Scientist: The target is RemB, an extracellular matrix regulator from Bacillus: MYISIGGDQVVKAKDLLAVLDCQTVKNSSSVQEFLGKWPVKPIQIGTDTCKSIVVTANHIYFSPLSSSTLIKRSKRGPLYD
The starting design is an antibody Fv, with heavy chain (HC) and light chain (LC) each numbered sequentially: VH: EVQLVESGGGLVQPGGSLRLSCAASGFSVDDYSIHWVRQAPGKGLEWVASIDLLEDSTSYADSVKGRFTISADTSKNTAYLQMNSLRAEDTAVYYCARRGNPGLLYWGQGTLVTVSS VL: DIQMTQSPSSLSASVGDRVTITCRASQSIYDNLAWYQQKPGKAPKLLIYSASNLQSGVPSRFSGSRSGTDFTLTISSLQPEDFATYYCQQGLVLPLTFGQGTKVEIK

Predicted complex (target, then binder):
Amino acid sequence: MYISIGGDQVVKAKDLLAVLDCQTVKNSSSVQEFLGKWPVKPIQIGTDTCKSIVVTANHIYFSPLSSSTLIKRSKRGPLYD
Amino acid sequence: EVQLVESGGGLVQPGGSLRLSCAASGFSVDDYSIHWVRQAPGKGLEWVASIDLLEDSTSYADSVKGRFTISADTSKNTAYLQMNSLRAEDTAVYYCARRGNPGLLYWGQGTLVTVSS
Amino acid sequence: DIQMTQSPSSLSASVGDRVTITCRASQSIYDNLAWYQQKPGKAPKLLIYSASNLQSGVPSRFSGSRSGTDFTLTISSLQPEDFATYYCQQGLVLPLTFGQGTKVEIK
């Protein structure tokens, strides 16, 4: 199952490790440290501000879609998790 | 051609209300967030509010929360800023803007709001 | 919120001078930094997006760079039409925040 994370970008639901609110980049030192240590720069999706941080096995994305939108798309009951 | 045209500014007493309009052409307000940015006379730029219809979300600067409401009418391709309980410090030129490739590429001409007794 | 500290507040320069304006973010914003030019009575005009990309129609004497959380706008040879106020702006997260501006005046 694939989840659209904004623009043309999709990720496999099984590869999705975490979805964080972009506001945590302002107020969470653990998020700031995690992003700073990630070996590749986050990939900006589209032209709008970041609403969610999408963490996959290979890449981190800054998505213009909210974490609640992406979590809702990834959870359609037990069959989608 | 992308264009934004603000209207609705004017002179209002403290505690009064105004509604600003931002008429968009060359793109759909459904597809891009619209931002209001203001500039008090002789001062810098201050972001005020934004609406993102794709995410059904609105956001406000702390200085205006509870007093200002941003909205949009997709059938008119227009965004609005309802300003209530106006204060002298709300006196500014109000711009609406849309993003380009990161950054606010498209700006209207601005509309002046003066809050004075 | 992410604060943008811009310096200097103003500067005086002559036509032909190299002008440098700096902006510091209070935390990492990656390349999500824009520079604007504003002339009196006009809306801001986007010059640089994504820290270093020149917006279409902007003269090549304008350039932007980033080192960590420090951002620089450079005008390599100031022209008469460049006397204006310049703003940086972070676009990573809401609220969007601007530097306080740098007024470039004729000496």
């Amino acid at each position: 199952m694939y989840i659209s994370i904004g623009g043309d970008q999709v990720v496999k639901a099984k590869d999705l490790l975490a979805v964080l609110d972009c506001q945590t980049v302002k107020n969470s030192s653990s998020v700031q440290e995690f992003l700073g240590k990630w070996p590749v720069k986050p990939i900006q999706i589209g032209t709008d501000t970041c609403k969610s941080i999408v963490v996959t096995a290979n890449h981190i994305y800054f998505s213009p879609l909210s974490s609640s939108t992406l979590i809702k798309r990834s959870k359609r009951g037990p069959l989608y998790d | 051609e992308v264009q934004l045209v603000e209207s609705g500014g004017g002179l209002v007493q403290p505690g009064g209300s105004l509604r600003l309009s931002c008429a968009a052409s060359g793109f759909s307000v459904d597809d891009y967030s619209i931002h209001w940015v203001r500039q008090a006379p002789g001062k810098g730029l201050e972001w005020v509010a934004s609406i993102d219809l794709l995410e059904d979300s609105t956001s406000y600067a702390d200085s205006v929360k509870g007093r200002f409401t941003i909205s949009a009418d997709t059938s008119k391709n227009t965004a609005y800023l309802q300003m209530n309980s106006l204060r002298a410090e709300d006196t500014a030129v109000y711009y609406c803007a849309r993003r380009g490739n990161p950054g606010l590429l498209y700006w209207g001409q601005g509309t002046l709001v003066t809050v004075s007794s | 919120d992410i604060q943008m500290t811009q310096s200097p507040s103003s500067l005086s320069a002559s036509v032909g001078d190299r002008v440098t304006i700096t902006c510091r973010a209070s935390q990492s914003i990656y390349d999500n930094l824009a520079w604007y030019q504003q002339k009196p009575g006009k809306a801001p005009k986007l010059l640089i997006y994504s820290a270093s990309n020149l917006q279409s129609g902007v003269p090549s004497r304008f350039s932007g760079s980033r080192s960590g959380t420090d951002f620089t706008l450079t005008i390599s040879s100031l022209q008469p039409e460049d006397f204006a106020t310049y703003y940086c702006q972070q676009g990573l997260v809401l609220p969007l925040t601007f530097g306080q501006g740098t007024k470039v005046e004729i000496k």
How does it sit?

Colleague: Every structure and outcome here comes from computation, so each verdict on binding is a prediction, not a measurement. The HC holds the target loop carrying Thr47 and Asp48, and its CDR-H2 reaches Lys51, Leu65, Ser66 and Thr69. The LC lies against the helix bearing Val25 and Lys26, covers hydrophobic Pro42 and Phe62, and forms salt bridges with Lys26 and Lys41.

Scientist: The first candidate is LC V93F+P95Y, in CDR-L3. Val93 rests against target Cys22 and Lys26, while Pro95 only grazes Lys26. Is it likely to strengthen binding?

Colleague: No, it probably weakens it greatly, and no reliable bound structure emerges. Two aromatic rings may crowd the helix, or the loop may need its proline to stay in shape.

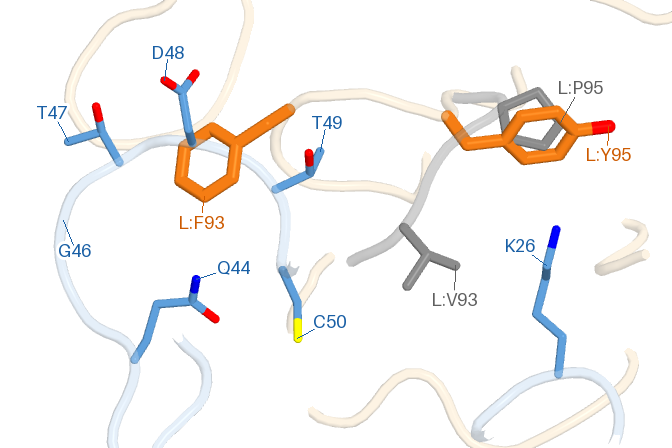
LC V93F+P95Y laid onto the parent's pose near target Lys26 and Thr47 to Cys50, with old side chains gray, new ones orange and target residues blue. In every panel, a dashed line is a polar contact in that particular model; a bond that most other predictions lack is treated as absent in the text.

Scientist: In CDR-H2, Glu55 lies against target Lys51 and Leu65 and hydrogen-bonds to Ser66 and Thr69. HC Ser57 just brushes Lys51. If we make HC E55S+S57Q, do we lose predicted affinity?

Colleague: Yes, predicted affinity falls sharply, and the model cannot place the antibody with confidence. Serine is probably too short to reach the glutamate's partners, though Gln57 may share the blame.

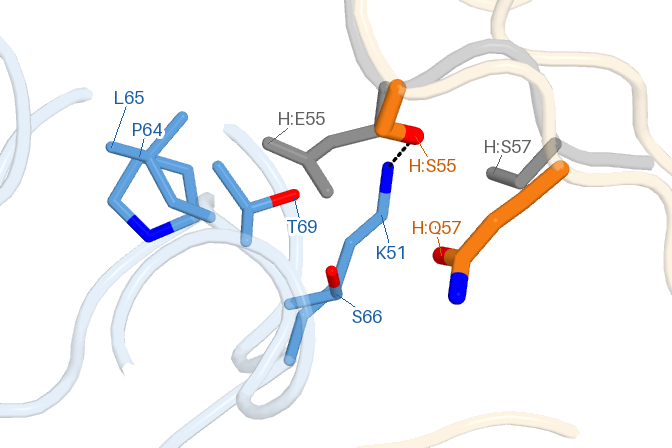
HC E55S+S57Q beside target Lys51, Leu65, Ser66 and Thr69.

Scientist: HC Arg99, in CDR-H3, forms a salt bridge with target Asp48 and bonds to the Thr47 backbone. LC Leu92, in CDR-L3, nestles against target Val25 and Phe62, with a backbone bond to Cys50. Suppose I say HC R99K + LC L92M would impair recognition. True?

Colleague: True, modelled recognition is badly impaired, with no dependable pose. Lysine keeps the charge and methionine the hydrophobicity, so shape may matter at one or both sites.

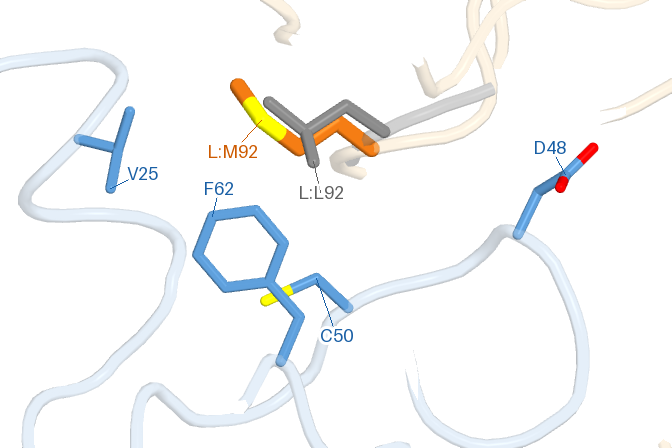
LC L92M near target Val25, Asp48, Cys50 and Phe62.

Scientist: Next is HC E55D + LC Y30L, changing that same glutamate and a CDR-L1 tyrosine lying on target Pro42 and Phe62. I claim this candidate and the parent should bind about equally. True or false?

Colleague: False; it is predicted to bind far worse and finds no convincing position. Aspartate keeps the charge but loses reach, and leucine lacks a flat ring to lay on that patch. Either could be responsible.

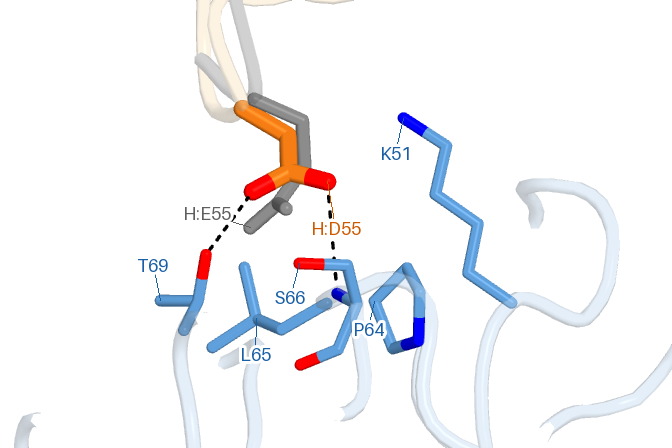
HC E55D near target Lys51, Leu65, Ser66 and Thr69.

Scientist: Return to the arginine on target Asp48 and the leucine on Val25 and Phe62. What consequence does HC R99Y + LC L92E have for modelled binding?

Colleague: It is expected to become much weaker, again without a trustworthy pose. Tyrosine cannot form the salt bridge, and glutamate would put a charge against hydrophobic side chains, which is usually costly.

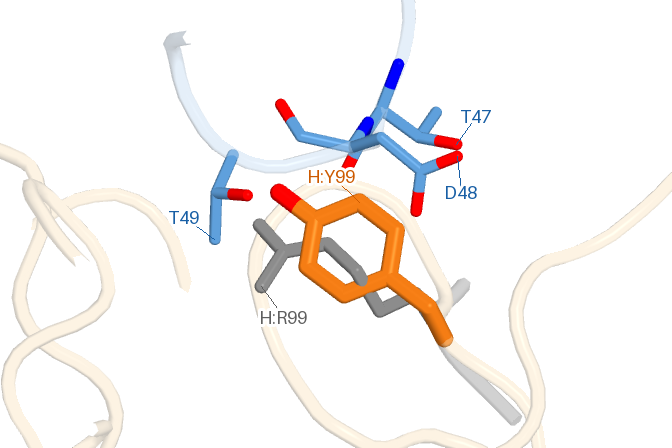
HC R99Y laid onto the parent's pose, by target Thr47, Asp48 and Thr49.

Scientist: Take LC L92V alone, changing only that contact with target Val25 and Phe62. Does predicted binding rise?

Colleague: No, it falls steeply, and the modelled complex is unreliable. Valine is hydrophobic too, but shorter and branched nearer the backbone, so I infer that this site needs leucine's particular shape. Losing Leu92 might therefore explain both earlier candidates that replace it.

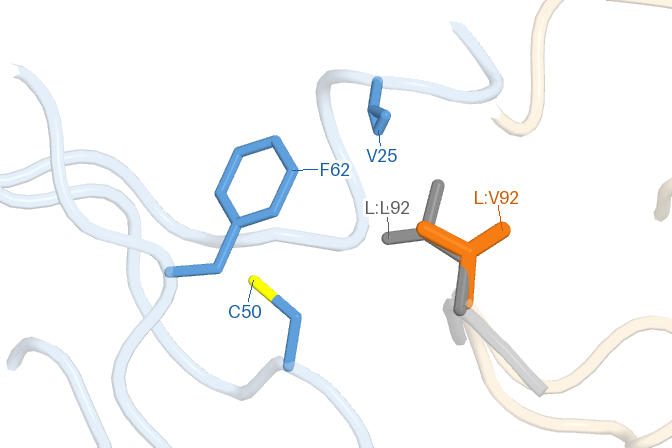
LC L92V laid onto the parent's pose, by target Val25, Cys50 and Phe62.

Scientist: HC Tyr32, in CDR-H1, has no consistent contact with the target. Is HC Y32Q likely to strengthen binding?

Colleague: Yes, likely, and this candidate becomes the parent. Gln32 makes no consistent contact either, so the contacts do not explain the gain.

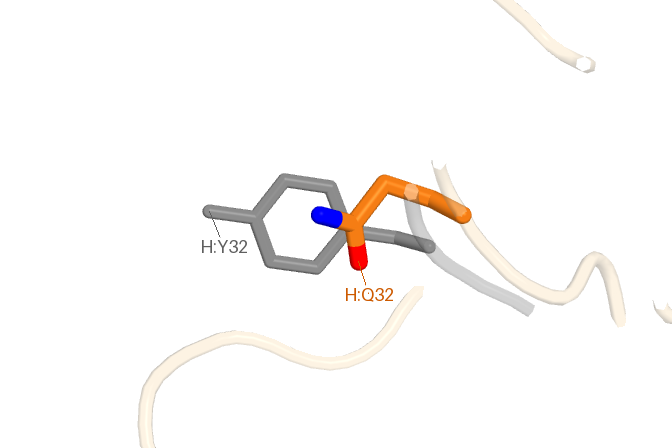
HC Y32Q, with no target residue near enough to be drawn.

Scientist: In this parent, HC Arg99 and Pro102 both touch target Thr47, and the arginine still pairs with Asp48. If we make HC R99T+P102F, do we lose predicted affinity?

Colleague: No, we are predicted to gain it, and both mutations carry forward. Thr99 hydrogen-bonds to the side chain and backbone of Thr47 and still touches Asp48, while Phe102 spreads over Gln44, Gly46 and Thr47. The salt bridge appears dispensable in this pairing. Glycine's lack of a side chain may let the ring lie close, but the two effects cannot be separated.

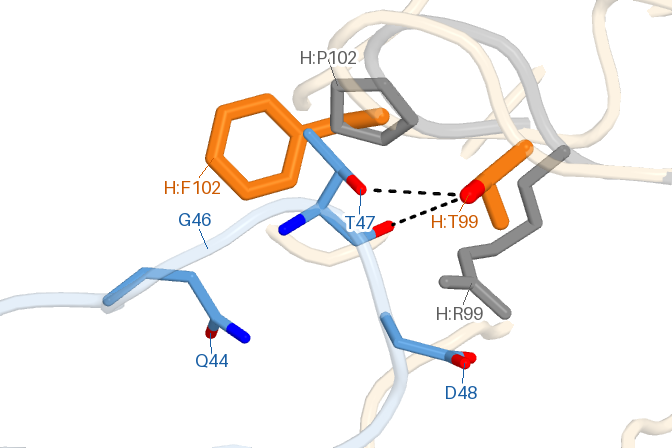
HC R99T+P102F against target Gln44, Gly46, Thr47 and Asp48.

Scientist: LC Tyr30 covers target Pro42 and Phe62. LC Leu94 touches Thr49 and bonds through its backbone to Gln23 and Lys26. LC Y30F+L94T would impair recognition: true?

Colleague: Not true; recognition is predicted to improve, making this the new parent. Phe30 keeps the ring's contacts and adds Leu35, and Thr94 gains a side-chain hydrogen bond to Gln23. Elsewhere, HC Gln32 now bonds to Thr47 and HC Thr99 to Asp48, while LC Leu92 loses its backbone bond. A ring without the hydroxyl plausibly suits the hydrophobic patch, though either mutation could drive the gain.

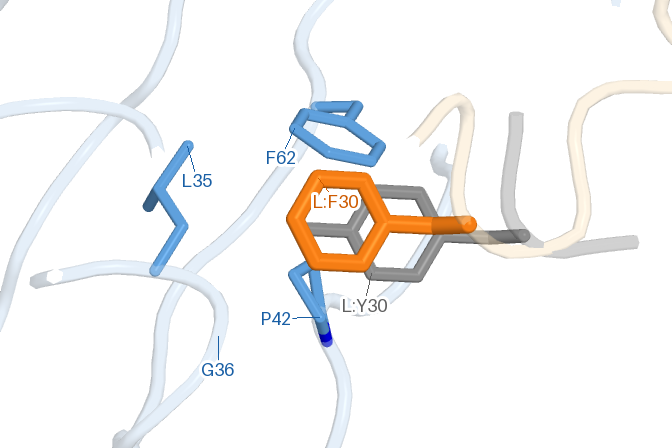
LC Y30F among target Leu35, Gly36, Pro42 and Phe62.

Scientist: Besides that HC Thr99 bond to Asp48, the parent has a salt bridge from LC Asp31 to target Lys41. I claim HC T99L + LC D31F should bind about as well. True or false?

Colleague: False; it is predicted to bind much worse. Leu99 touches Thr47 and Asp48, and Phe31 touches Lys41, Pro42 and Gln44, but both polar links are gone, and LC Phe30 slips off Pro42. Hydrophobic contact seems a poor substitute beside these charged residues.

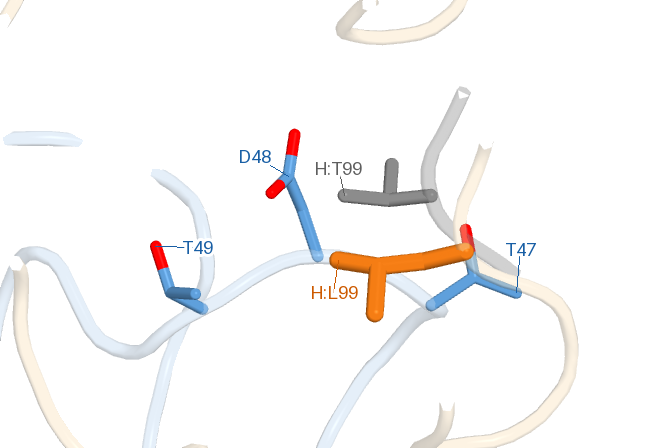
HC T99L beside target Thr47, Asp48 and Thr49.

Scientist: HC Glu55 still bonds to target Ser66 and Thr69 and leans on Lys51 and Leu65. LC Gly91, in CDR-L3, skims Thr49 and Cys50. What does HC E55Q + LC G91M do to modelled binding?

Colleague: It is expected to become stronger, and the parent takes both mutations. Gln55 leaves Lys51 but keeps the hydrogen bonds and the Leu65 contact. Together with the serine and aspartate candidates, that suggests reach matters more than charge here. Met91 hardly meets Thr49, and HC Gln32 now leans on Asp48, but the source of the gain is unclear.

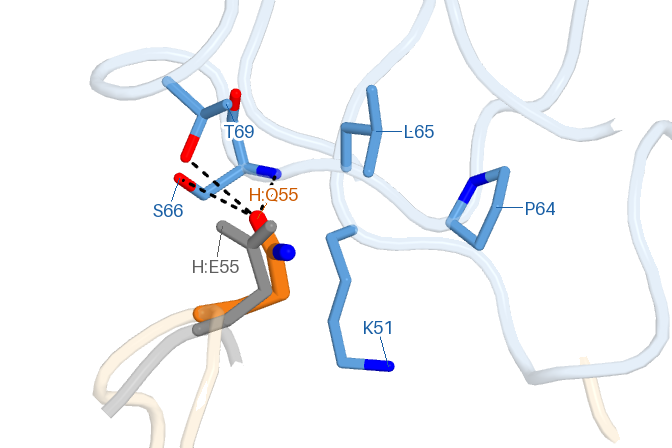
HC E55Q near target Lys51, Leu65, Ser66 and Thr69.

Scientist: Now LC F30S+T94L, changing the ring on target Leu35, Pro42 and Phe62 and the threonine bonded to Gln23. Does predicted binding rise?

Colleague: No, it drops a long way. Ser30 touches only Phe62, Leu94 keeps just the backbone bonds, and HC Gln32 loses its hold on Thr47 and Asp48. Earlier parents tolerate Leu94, so I suspect mainly the uncovered hydrophobic patch.

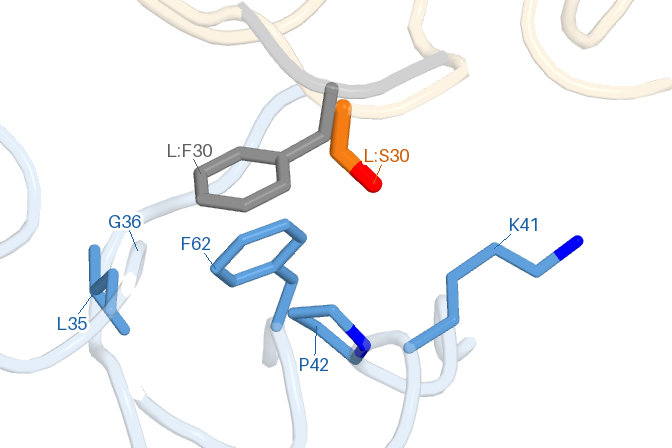
LC F30S facing target Leu35, Pro42 and Phe62.

Scientist: LC T94N+L96H changes that threonine on target Gln23 and a CDR-L3 leucine that scarcely reaches Thr49. Is it likely to strengthen binding?

Colleague: No, it is probably neutral, and the parent stays. Asn94 retains the backbone bonds but not the side-chain bond to Gln23, while His96 settles against Thr49. The changes may offset each other, or neither may matter much.

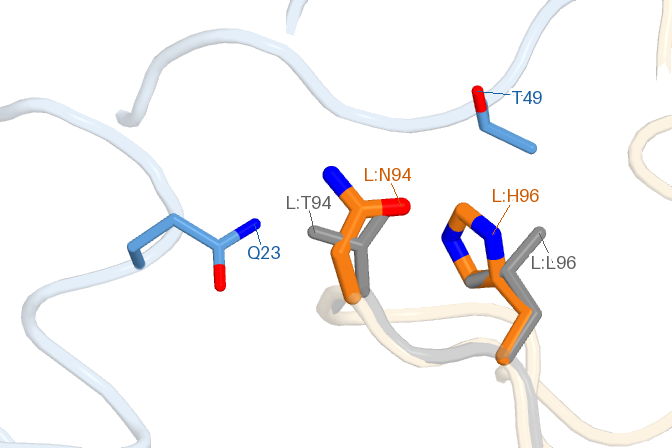
LC T94N+L96H near target Gln23 and Thr49.

Scientist: LC Val93 now sits against target Gln23 and Lys26. If we make LC V93Q, do we lose predicted affinity?

Colleague: Yes, predicted affinity falls. Gln93 touches only Lys26, and both LC Gln27 and Leu92 lose contact with Val25. A compact hydrophobic side chain probably seats the loop better against this helix.

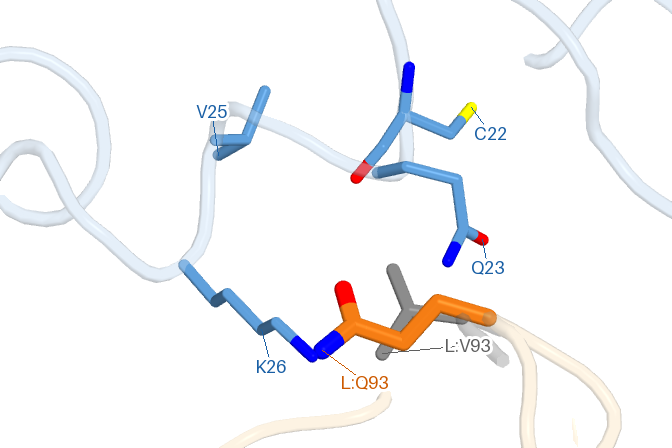
LC V93Q beside target Cys22, Gln23, Val25 and Lys26.

Scientist: HC Ser33, in CDR-H1, bonds to target Asp48 through side chain and backbone, and LC Phe30 covers the Leu35, Pro42 and Phe62 patch. HC S33N + LC F30K would impair recognition: true?

Colleague: True, predicted recognition suffers severely, and no credible complex forms. Lysine would bring a charge onto the hydrophobic patch, near target Lys41, and asparagine may be too large for the serine's place. Either could suffice.

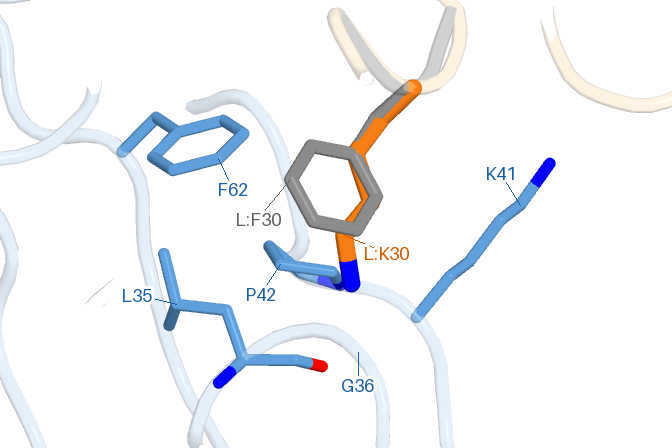
LC F30K laid onto the parent's pose, near target Leu35, Lys41, Pro42 and Phe62.

Scientist: LC Asn32, in CDR-L1, bonds to target Gln44 and touches Phe62, while LC Thr94 holds Gln23 and Lys26. I claim LC N32D+T94G and the parent should bind about equally. True or false?

Colleague: False; the candidate is predicted to bind worse. Asp32 keeps the Gln44 bond but leaves Phe62, and Gly94 keeps only the backbone bonds. A charge beside Phe62 may be unwelcome, or glycine may loosen the loop.

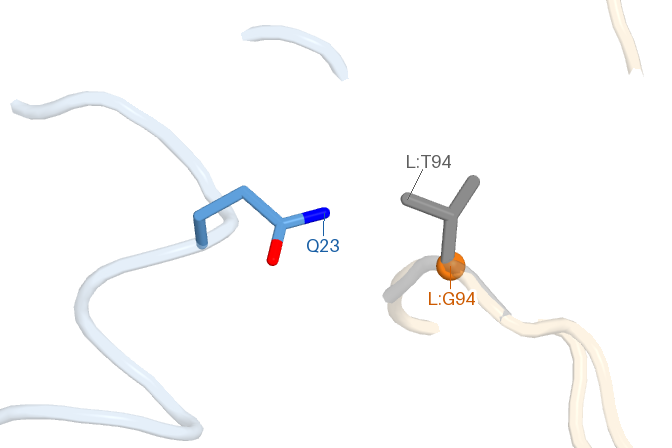
LC T94G next to target Gln23.

Scientist: Which design comes out best overall?

Colleague: The one carrying HC Y32Q+E55Q+R99T+P102F and LC Y30F+G91M+L94T. It has a confidently modelled interface and is predicted to bind far better than the start: VH: EVQLVESGGGLVQPGGSLRLSCAASGFSVDDQSIHWVRQAPGKGLEWVASIDLLQDSTSYADSVKGRFTISADTSKNTAYLQMNSLRAEDTAVYYCARTGNFGLLYWGQGTLVTVSS VL: DIQMTQSPSSLSASVGDRVTITCRASQSIFDNLAWYQQKPGKAPKLLIYSASNLQSGVPSRFSGSRSGTDFTLTISSLQPEDFATYYCQQMLVTPLTFGQGTKVEIK

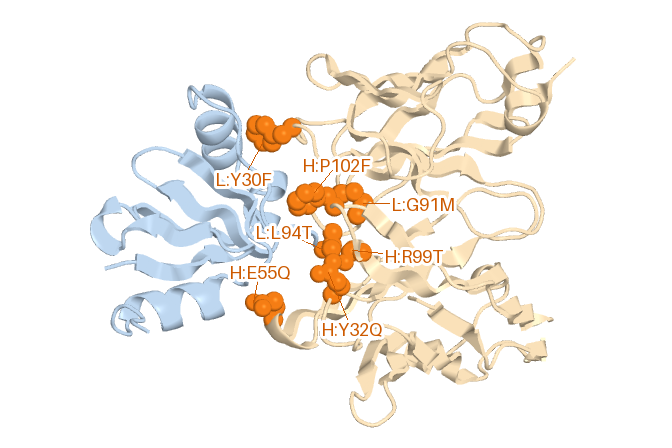
The whole final complex, target pale blue and binder pale orange, with side chains that differ from the start as orange spheres.

Scientist: So what does this target want from a binder?

Colleague: The predictions favor closely fitted hydrophobic side chains on the LC: an aromatic ring at 30 over target Leu35, Pro42 and Phe62, leucine at 92 against Val25 and Phe62, and valine at 93 against the helix. Single mutations support the choices at 92 and 93, as well as glutamine at HC 32. The rest is inferred from paired changes.

Around target Thr47 and Asp48, they favor neutral hydrogen-bonding side chains, namely HC Gln32, Ser33 and Thr99, with HC Phe102 lying along the loop. HC 55 seems to need glutamine's length to reach Ser66 and Thr69. LC 94 bonds largely through its backbone and allows some variety, and LC Asp31 looks worth keeping opposite Lys41.

They argue against shortening HC 55 or LC 92, crowding LC 93 and 95, putting small or charged residues on the hydrophobic patch, and trading the polar links to Asp48 and Lys41 for hydrophobic bulk.